Researcher: The target is a DUF4926 domain-containing protein from Gammaproteobacteria, possibly just one domain of it: MCLGCFKSLREYDVVKVITEVKEQPKIEIGDIGTILLIFNNGEAFEVENILNNGDTKWQSTLTRKQIKWVKASE

The starting binder is an antibody Fv: VH: QVQLQESGPGLVKPSETLSLTCSISGVTDSRALRSWIRQSPGKGLEWIGYIFNSKYTNYNPSLKSRLTISVDTSKNQFSLKITSVTAADTAVYYCASTKGGRHKYFAYWGQGTPVTVSS VL: EIVLTQSPATLSVSPGGRASLSCRASQSVRGFLSWYQQKPGQAPRLVIYGASRLATDISPRFSGSRSGTDFNLTISRMQSGDFAVYFCQQHFSSPLTFGQGTKLEIK

A model of the two together, with the target as the first chain:
């Protein structure tokens, strides 16, 4: 097992945005999102940020280096 | 309100390529997963794959090496190709779509088109 | 791959009766399970999604429930149009998978 390095992300895992996402100003560093879809052999992710009231703040395709795993969604 | 319709040959020879097209009409969500599902007596309902945003595909690993799903946005169509077919590929083929991109359940289905692989 | 096992394979119910169909997942799918109705010669039709949410234009006589990895579809006051084959489908992880079906037939 890799000691604290890469975690394979799964659909519906919770992630955090850790880099600026150019040309998408609604996406802020620190935003929490849920992975909806995984593409490109695990290198691209469709992520949705849902506000506390259940409304979608944004949904966008992000790269692995733009996000950090937070937890499994269960 | 969304309508899907499969088209393509119903008979395909072994080792050749199965090729189907799905035409979409009505108001659709651009983030919906355009999908293929097949049904046979031996395997029941089997998810083949989907395409998102006209370029990102997800394929059932059991078919992945023989499978291509693609979109023609100018015709509002998406297609399925399965190469090197055998009798195991005989099934009714459905195109289907999710309502949006959030959840992977199929709200819209075509009528289904039977495909037989036979010498 | 998540295997969905439906039981019973066939269920006989009198008109006006109540049917309960079971679907068990081989591992957690959380609440991401849907149910489809299929009549002969027709495509499947979505009945329930998200374990318990009623699809558009589906009678509230249909309901879904979840207990862990066990899911049930219940149909109250069975009508002639309810006799069909029912499939569950998990939409939690790829590959997306379906149960083998339960045939609901007139007793």
């Amino acid at each position: 097992m890799c000691l604290g390095c890469f975690k394979s992300l799964r659909e519906y895992d919770v992630v955090k945005v850790i880099t600026e996402v150019k040309e998408q100003p609604k996406i802020e560093i620190g935003d929490i999102g849920t992975i909806l879809l995984i593409f490109n052999n695990g290198e691209a992710f469709e992520v949705e940020n849902i506000l506390n009231n259940g409304d979608t703040k944004w949904q966008s395709t992000l790269t692995r280096k733009q996000i950090k795993w937070v937890k499994a969604s269960e | 309100q969304v309508q899907l319709q499969e088209s393509g040959p119903g008979l395909v020879k072994p080792s050749e390529t199965l090729s189907l097209t799905c035409s979409i009409s009505g108001v659709t969500d651009s983030r919906a997963l355009r999908s293929w599902i097949r049904q046979s007596p031996g395997k029941g309902l089997e998810w083949i794959g989907y395409i998102f945003n006209s370029k990102y595909t997800n394929y059932n690993p059991s078919l992945k090496s023989r499978l291509t799903i693609s979109v023609d946005t100018s015709k509002n169509q998406f297609s399925l190709k399965i190469t090197s077919v055998t009798a195991a590929d005989t099934a009714v083929y459905y195109c289907a779509s999710t309502k949006g991109g959030r959840h992977k359940y199929f709200a819209y289905w075509g009528q289904g088109t039977p495909v037989t692989v036979s010498s | 791959e998540i295997v969905l096992t439906q039981s019973p394979a066939t269920l006989s119910v009198s008109p006006g009766g109540r049917a309960s169909l079971s679907c068990r997942a081989s591992q957690s799918v959380r609440g991401f399970l849907s149910w489809y109705q299929q009549k002969p010669g027709q495509a499947p039709r979505l009945v329930i999604y998200g374990a318990s949410r009623l699809a558009t234009d589906i009678s509230p006589r249909f309901s879904g429930s979840r207990s862990g990895t066990d899911f049930n579809l219940t149909i109250s006051r069975m009508q002639s149009g309810d006799f069909a084959v029912y499939f569950c489908q998990q939409h939690f992880s790829s590959p997306l998978t379906f149960g083998q079906g339960t045939k609901l037939e007139i007793k």

Where do they meet?

Modeller: Mostly on target strands, where hydrophobic Leu36, Leu37 and Phe39 are joined by Tyr12, Glu46, Glu48 and Gln59, with loop residues such as Glu11, Ser73 and Glu74 also involved. H: and L: mark the antibody's heavy and light chains, each numbered sequentially; unprefixed residues are the target's. All structures here, and the outcomes drawn from them, are computed rather than measured.

Researcher: Does H:Y50H + L:F92H + L:S94E strengthen or weaken the predicted complex?

Modeller: Weakens it, and no reliable binding arrangement emerges. H:Tyr50 originally rests against Leu37, while L:Phe92 grazes Glu11 and Tyr12, and L:Ser94 grazes Glu11. Histidine offers less hydrophobic surface, and glutamate could repel Glu11, but these effects can't be separated.

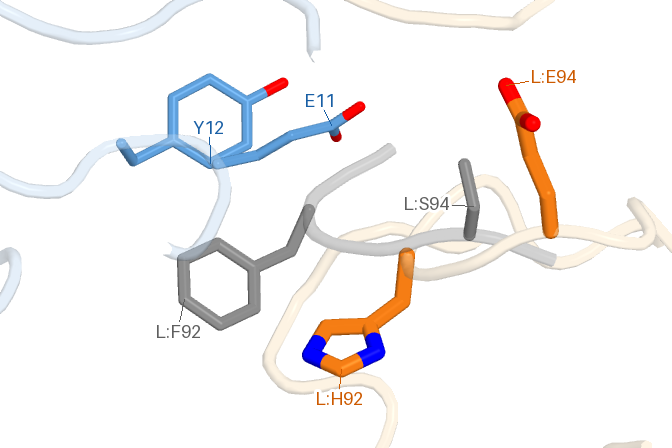
L:F92H and L:S94E near Glu11 and Tyr12, with old side chains gray, new ones orange and target residues blue. These views use one predicted model apiece and draw its polar contacts as dashes; the text goes by what most predictions agree on, which may be fewer bonds.

Researcher: Is predicted binding worse or better with H:Y56F + L:F92Y?

Modeller: Neither; about unchanged. H:Phe56 meets Phe39 as the tyrosine does, suggesting the hydroxyl is dispensable. L:Tyr92 only brushes Arg10 and Tyr12, and the backbone hydrogen bond from L:His91 to Tyr12 disappears. We keep the starting design.

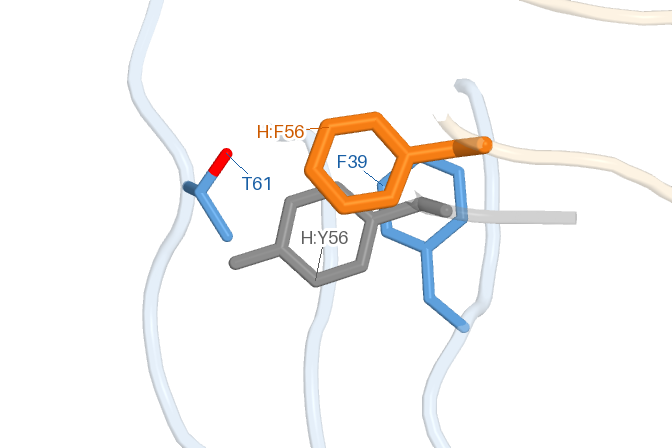
H:Y56F with Phe39 and Thr61.

Researcher: Is modelled binding preserved, improved or reduced following L:F32M?

Modeller: Preserved. Methionine replaces the CDR-L1 ring against Tyr12, so a flexible hydrophobic side chain apparently serves equally well. With no gain, it isn't carried forward.

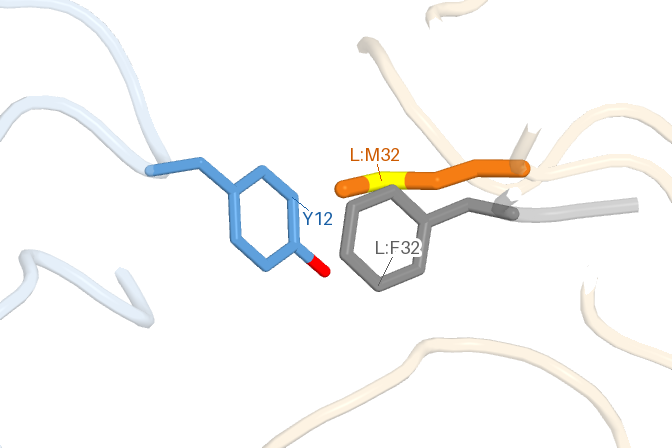
L:F32M beside Tyr12.

Researcher: True or false: H:R31F is predicted to outperform the running best.

Modeller: False, the two roughly tie. In CDR-H1, arginine both touches Gln59 and hydrogen-bonds to it. Phenylalanine keeps only the packing, which seems sufficient. H:Arg31 stays for now.

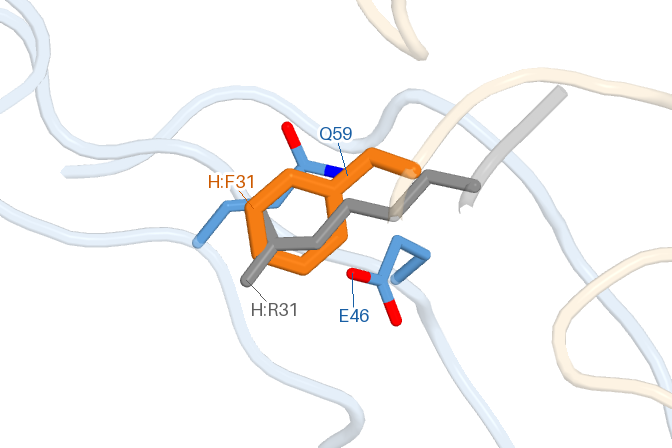
H:R31F with Glu46 and Gln59.

Researcher: Give me a call on H:K104L + L:R30Q: keep, cut or indifferent?

Modeller: Cut; predicted binding worsens, with no dependable placement on the target. H:Lys104 in CDR-H3 makes a salt bridge with Glu11 and hydrogen-bonds to Tyr12 and the Leu36 backbone, which a leucine side chain cannot do. L:Arg30 bonds to the Ser73 backbone and lies against Glu74. Removing positive charge near these glutamates plausibly hurts, though either mutation could be responsible.

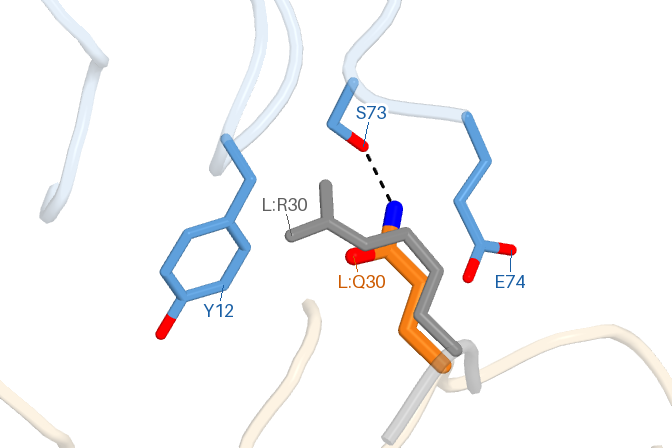
L:R30Q with Tyr12, Ser73 and Glu74.

Researcher: True or false: H:L33M + H:Y56N binds less tightly than the running best.

Modeller: True, it is predicted to bind less tightly, and its position is uncertain. H:Leu33 normally covers Leu37, and H:Tyr56 covers Phe39. Small, polar asparagine seems a poor substitute for that ring, but methionine may contribute too.

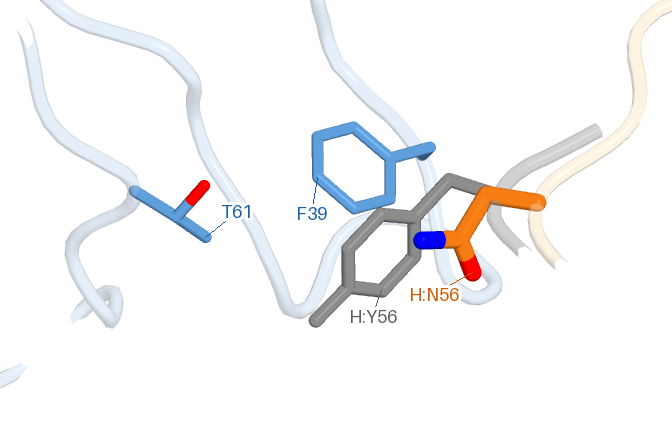
H:Y56N with Phe39 and Thr61.

Researcher: Does L:S93Q strengthen or weaken the modelled complex?

Modeller: Does neither. This CDR-L3 position makes no lasting target contact as serine or glutamine, so the extra length apparently finds no partner. Serine stays.

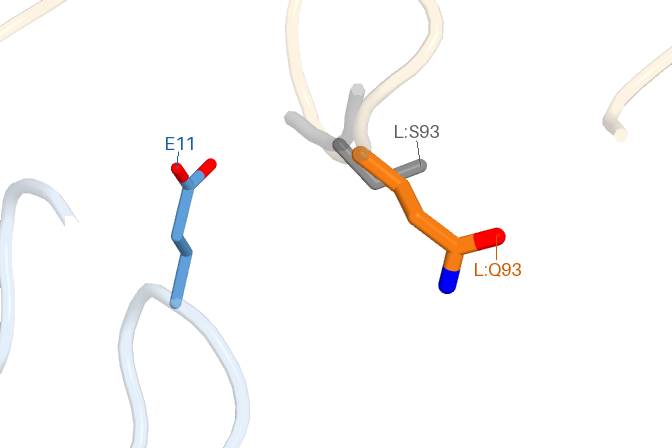
L:S93Q with Glu11.

Researcher: Is binding expected to be worse or better with H:L33Y + L:F92L + L:S93T?

Modeller: Worse, with no trustworthy docked structure. Tyrosine may crowd the spot where H:Leu33 meets Leu37. L:Phe92 contacts the target only marginally and L:Ser93 not steadily, so I suspect the heavy-chain mutation, without proof.

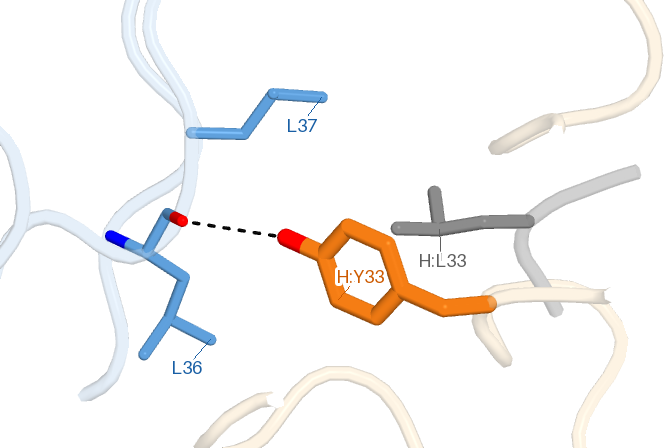
H:L33Y with Leu36 and Leu37.

Researcher: Is predicted binding preserved, improved or reduced following H:F52Y?

Modeller: Improved, making this the running best. The CDR-H2 ring stays against Leu37 and Glu46, and its new hydroxyl allows hydrogen bonds to Glu46 and Gln59. Those seem to outweigh losing its Phe39 contact and the L:His91 bond to Tyr12.

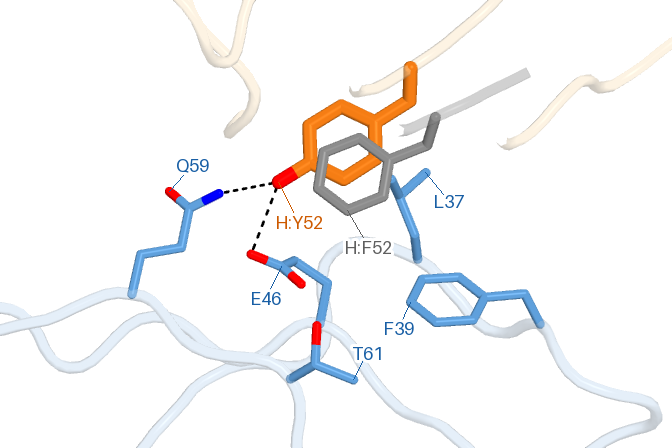
H:F52Y among Leu37, Phe39, Glu46, Gln59 and Thr61.

Researcher: True or false: H:Y56W + H:G101T would outperform the running best.

Modeller: True, it is predicted to, and both mutations carry forward. The larger tryptophan keeps Phe39 and also reaches Asn40. In CDR-H3, glycine only skims Leu36, whereas threonine nestles against Leu36 and Leu37 and hydrogen-bonds to Gln59. Its methyl and hydroxyl suit that mixed surface, though the gain belongs to the pair.

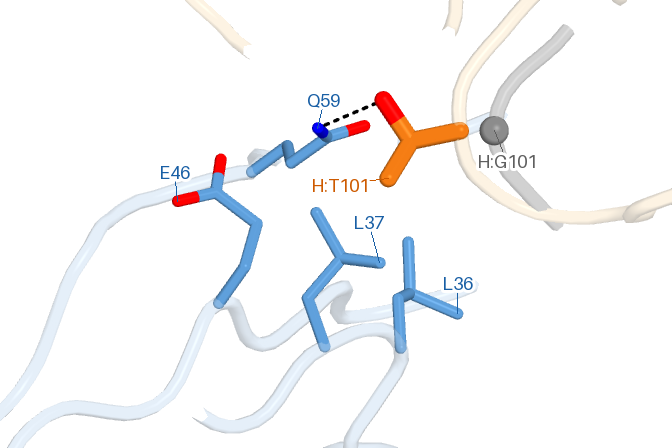
H:G101T with Leu36, Leu37, Glu46 and Gln59.

Researcher: What's your call on H:R102P: keep, cut or indifferent?

Modeller: Cut; modelled binding worsens sharply. H:Arg102 forms a salt bridge with Glu48, hydrogen-bonds to Thr56, lies along Leu36 and Ile50, and bonds through its backbone to Tyr12. Proline, uncharged and lacking a backbone NH, retains only Leu36. H:Tyr50 and H:Tyr52 also leave Leu37, suggesting the whole interface shifts.

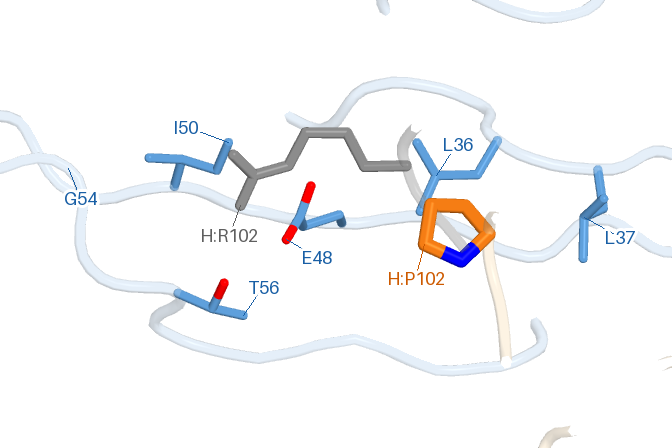
H:R102P with Leu36, Leu37, Glu48, Ile50, Gly54 and Thr56.

Researcher: True or false: H:R102K + H:K104R binds less tightly than the running best.

Modeller: True, much less tightly in the prediction. The salt bridges to Glu48 and Glu11 survive, but H:Lys102 loses the arginine's other contacts, and H:Arg104, though touching Leu37, lacks the lysine's hydrogen bonds to Tyr12 and the Leu36 backbone. Charge alone appears insufficient; the shape carrying it matters at one or both positions.

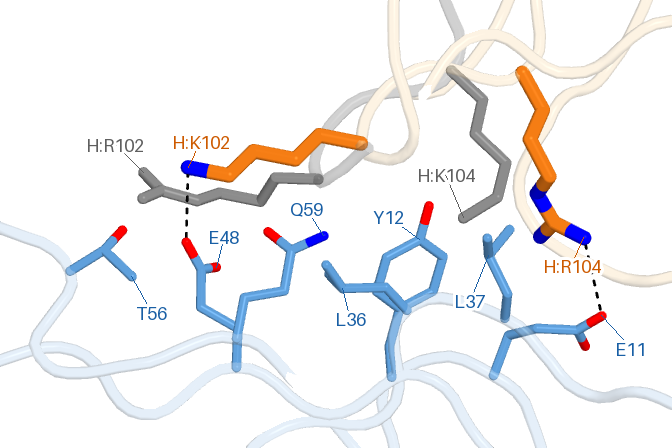
H:R102K and H:K104R with Glu11, Tyr12, Leu36, Leu37, Glu48, Thr56 and Gln59.

Researcher: Does H:K104M strengthen or weaken the predicted complex?

Modeller: Weakens it greatly. Methionine has similar reach and touches Leu37, but cannot replace lysine's bonds to Glu11, Tyr12 and the Leu36 backbone. H:Tyr50 and H:Tyr52 again slip off Leu37. This single mutation points to the lysine's ammonium group as an anchor.

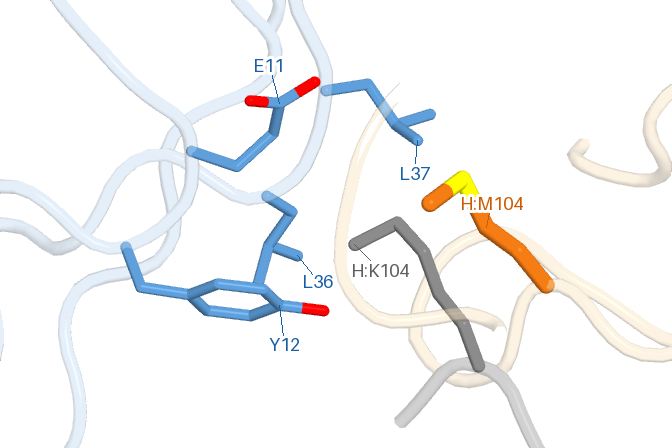
H:K104M with Glu11, Tyr12, Leu36 and Leu37.

Researcher: Is modelled binding worse or better with H:R31F + H:Y52F + L:R30K?

Modeller: Better, so all three enter the running best. H:Phe31 takes over the arginine's packing against Gln59. H:Phe52 touches Leu37, Phe39 and Glu46, as the tyrosine does by this stage, but gives up the hydrogen bonds. L:Lys30 keeps Glu74 and releases Ser73, and H:Arg102 loses its Thr56 bond. These contacts don't explain the gain. Since tyrosine helped earlier, the preference at H:52 may depend on its neighbours, or the other mutations may compensate.

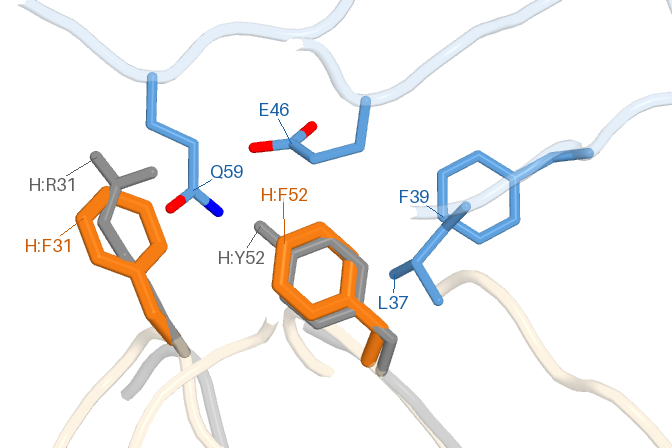
H:Y52F and H:R31F with Leu37, Phe39, Glu46 and Gln59.

Researcher: Is predicted binding preserved, improved or reduced following H:T101Y?

Modeller: Reduced, by a wide margin. Tyrosine still touches Leu36 and bonds to Gln59, but trades Leu37 for packing against Glu46 and Gln59. Meanwhile H:Phe31 loses Gln59, H:Tyr50 loses Leu37, and H:Arg102 loses its backbone bond to Tyr12. The ring is probably too bulky and displaces its neighbours.

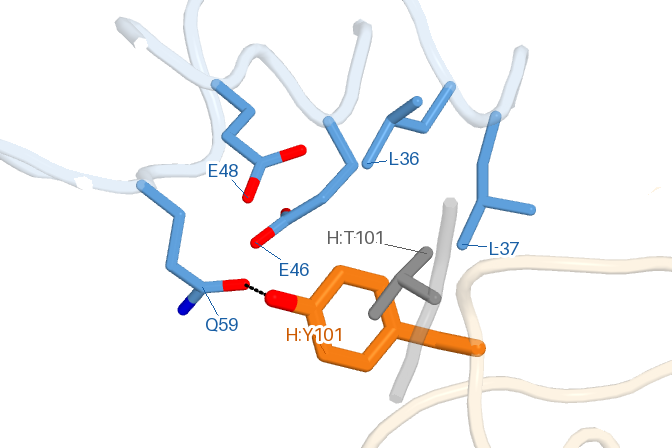
H:T101Y with Leu36, Leu37, Glu46, Glu48 and Gln59.

Researcher: True or false: H:F52L + H:W56V + H:T101P is expected to outperform the running best.

Modeller: False, it falls far short. H:Leu52 keeps Leu37 but loses Phe39 and Glu46, and H:Val56 keeps Phe39 but loses Asn40. H:Pro101 covers Leu36 and Leu37 without threonine's bond to Gln59. Smaller CDR-H2 side chains and the missing hydroxyl could all contribute.

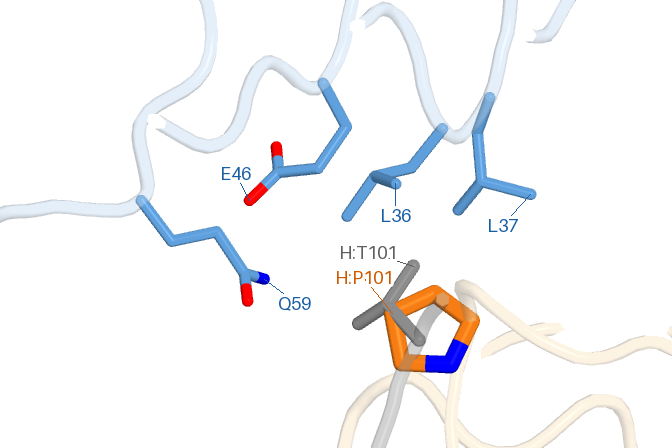
H:T101P with Leu36, Leu37, Glu46 and Gln59.

Researcher: Keep, cut or indifferent on H:L33I + H:W56F?

Modeller: Cut; predicted binding worsens. Isoleucine still meets Leu37, and phenylalanine still meets Phe39 but touches Thr61 instead of Asn40. The smaller ring or isoleucine's different branching may fit less well; the contacts change too little to say which.

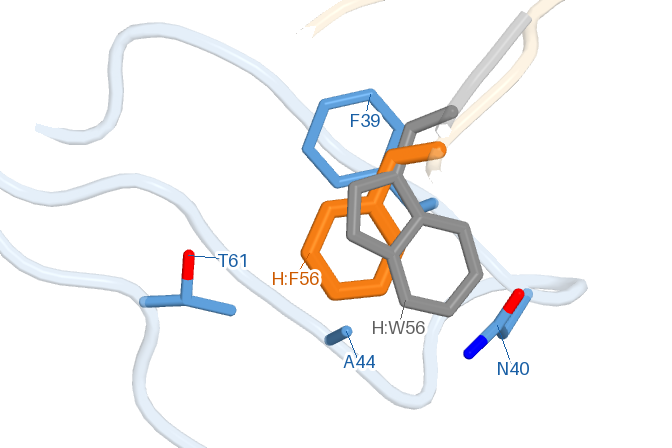
H:W56F with Phe39, Asn40, Ala44 and Thr61.

Researcher: True or false: H:L33M + H:W56I binds less tightly than the running best.

Modeller: True, and the predicted drop is large. Methionine maintains the Leu37 contact. Isoleucine reaches Phe39 but not Asn40, and H:Phe52 loses Phe39 too. That fits a need for a broad ring at H:56, although H:33 changes alongside it.

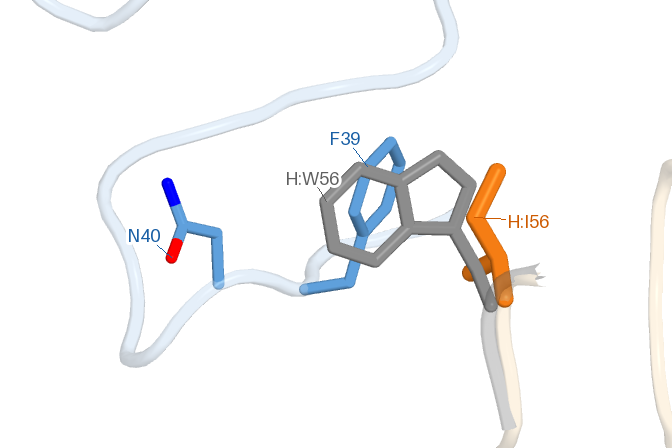
H:W56I with Phe39 and Asn40.

Researcher: Which design comes out best overall?

Modeller: The one carrying H:R31F + H:Y56W + H:G101T + L:R30K, with H:52 back at phenylalanine. It is predicted to bind far better than the start, with moderate confidence in the interface. Its sequence is: VH: QVQLQESGPGLVKPSETLSLTCSISGVTDSFALRSWIRQSPGKGLEWIGYIFNSKWTNYNPSLKSRLTISVDTSKNQFSLKITSVTAADTAVYYCASTKGTRHKYFAYWGQGTPVTVSS VL: EIVLTQSPATLSVSPGGRASLSCRASQSVKGFLSWYQQKPGQAPRLVIYGASRLATDISPRFSGSRSGTDFNLTISRMQSGDFAVYFCQQHFSSPLTFGQGTKLEIK

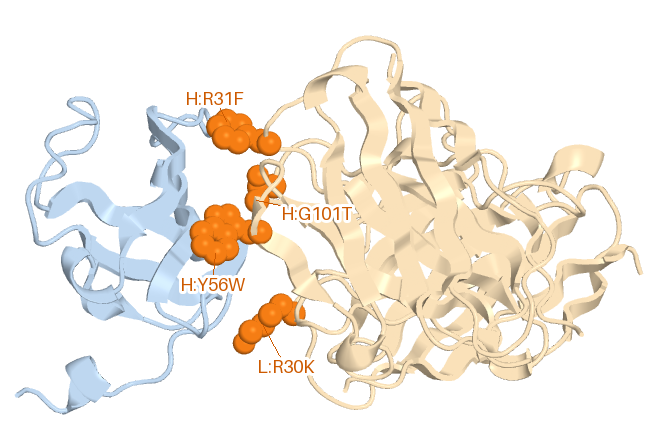
The final complex, with the target pale blue, the binder pale orange and side chains that differ from the start as orange spheres.

Researcher: So what does this target want from a binder?

Modeller: The predictions favor precisely placed positive charges beside a hydrophobic patch. Keep lysine at H:104 for Glu11, Tyr12 and the Leu36 backbone, and arginine at H:102 for Glu48 and Leu36. At H:101 they favor compact threonine, which touches Leu36 and Leu37 while bonding to Gln59.

For Leu37 and Phe39, they favor leucine at H:33, tyrosine at H:50, phenylalanine or tyrosine at H:52, and tryptophan at H:56, though the evidence for H:33, H:50 and H:56 comes only from combined mutations. H:31, L:32 and L:93 tolerate the substitutions tried, and either arginine or lysine at L:30 reaches Glu74.

Avoid neutralizing or interchanging the CDR-H3 charges, putting a bulky ring at H:101, or replacing the CDR-H2 aromatics with smaller side chains.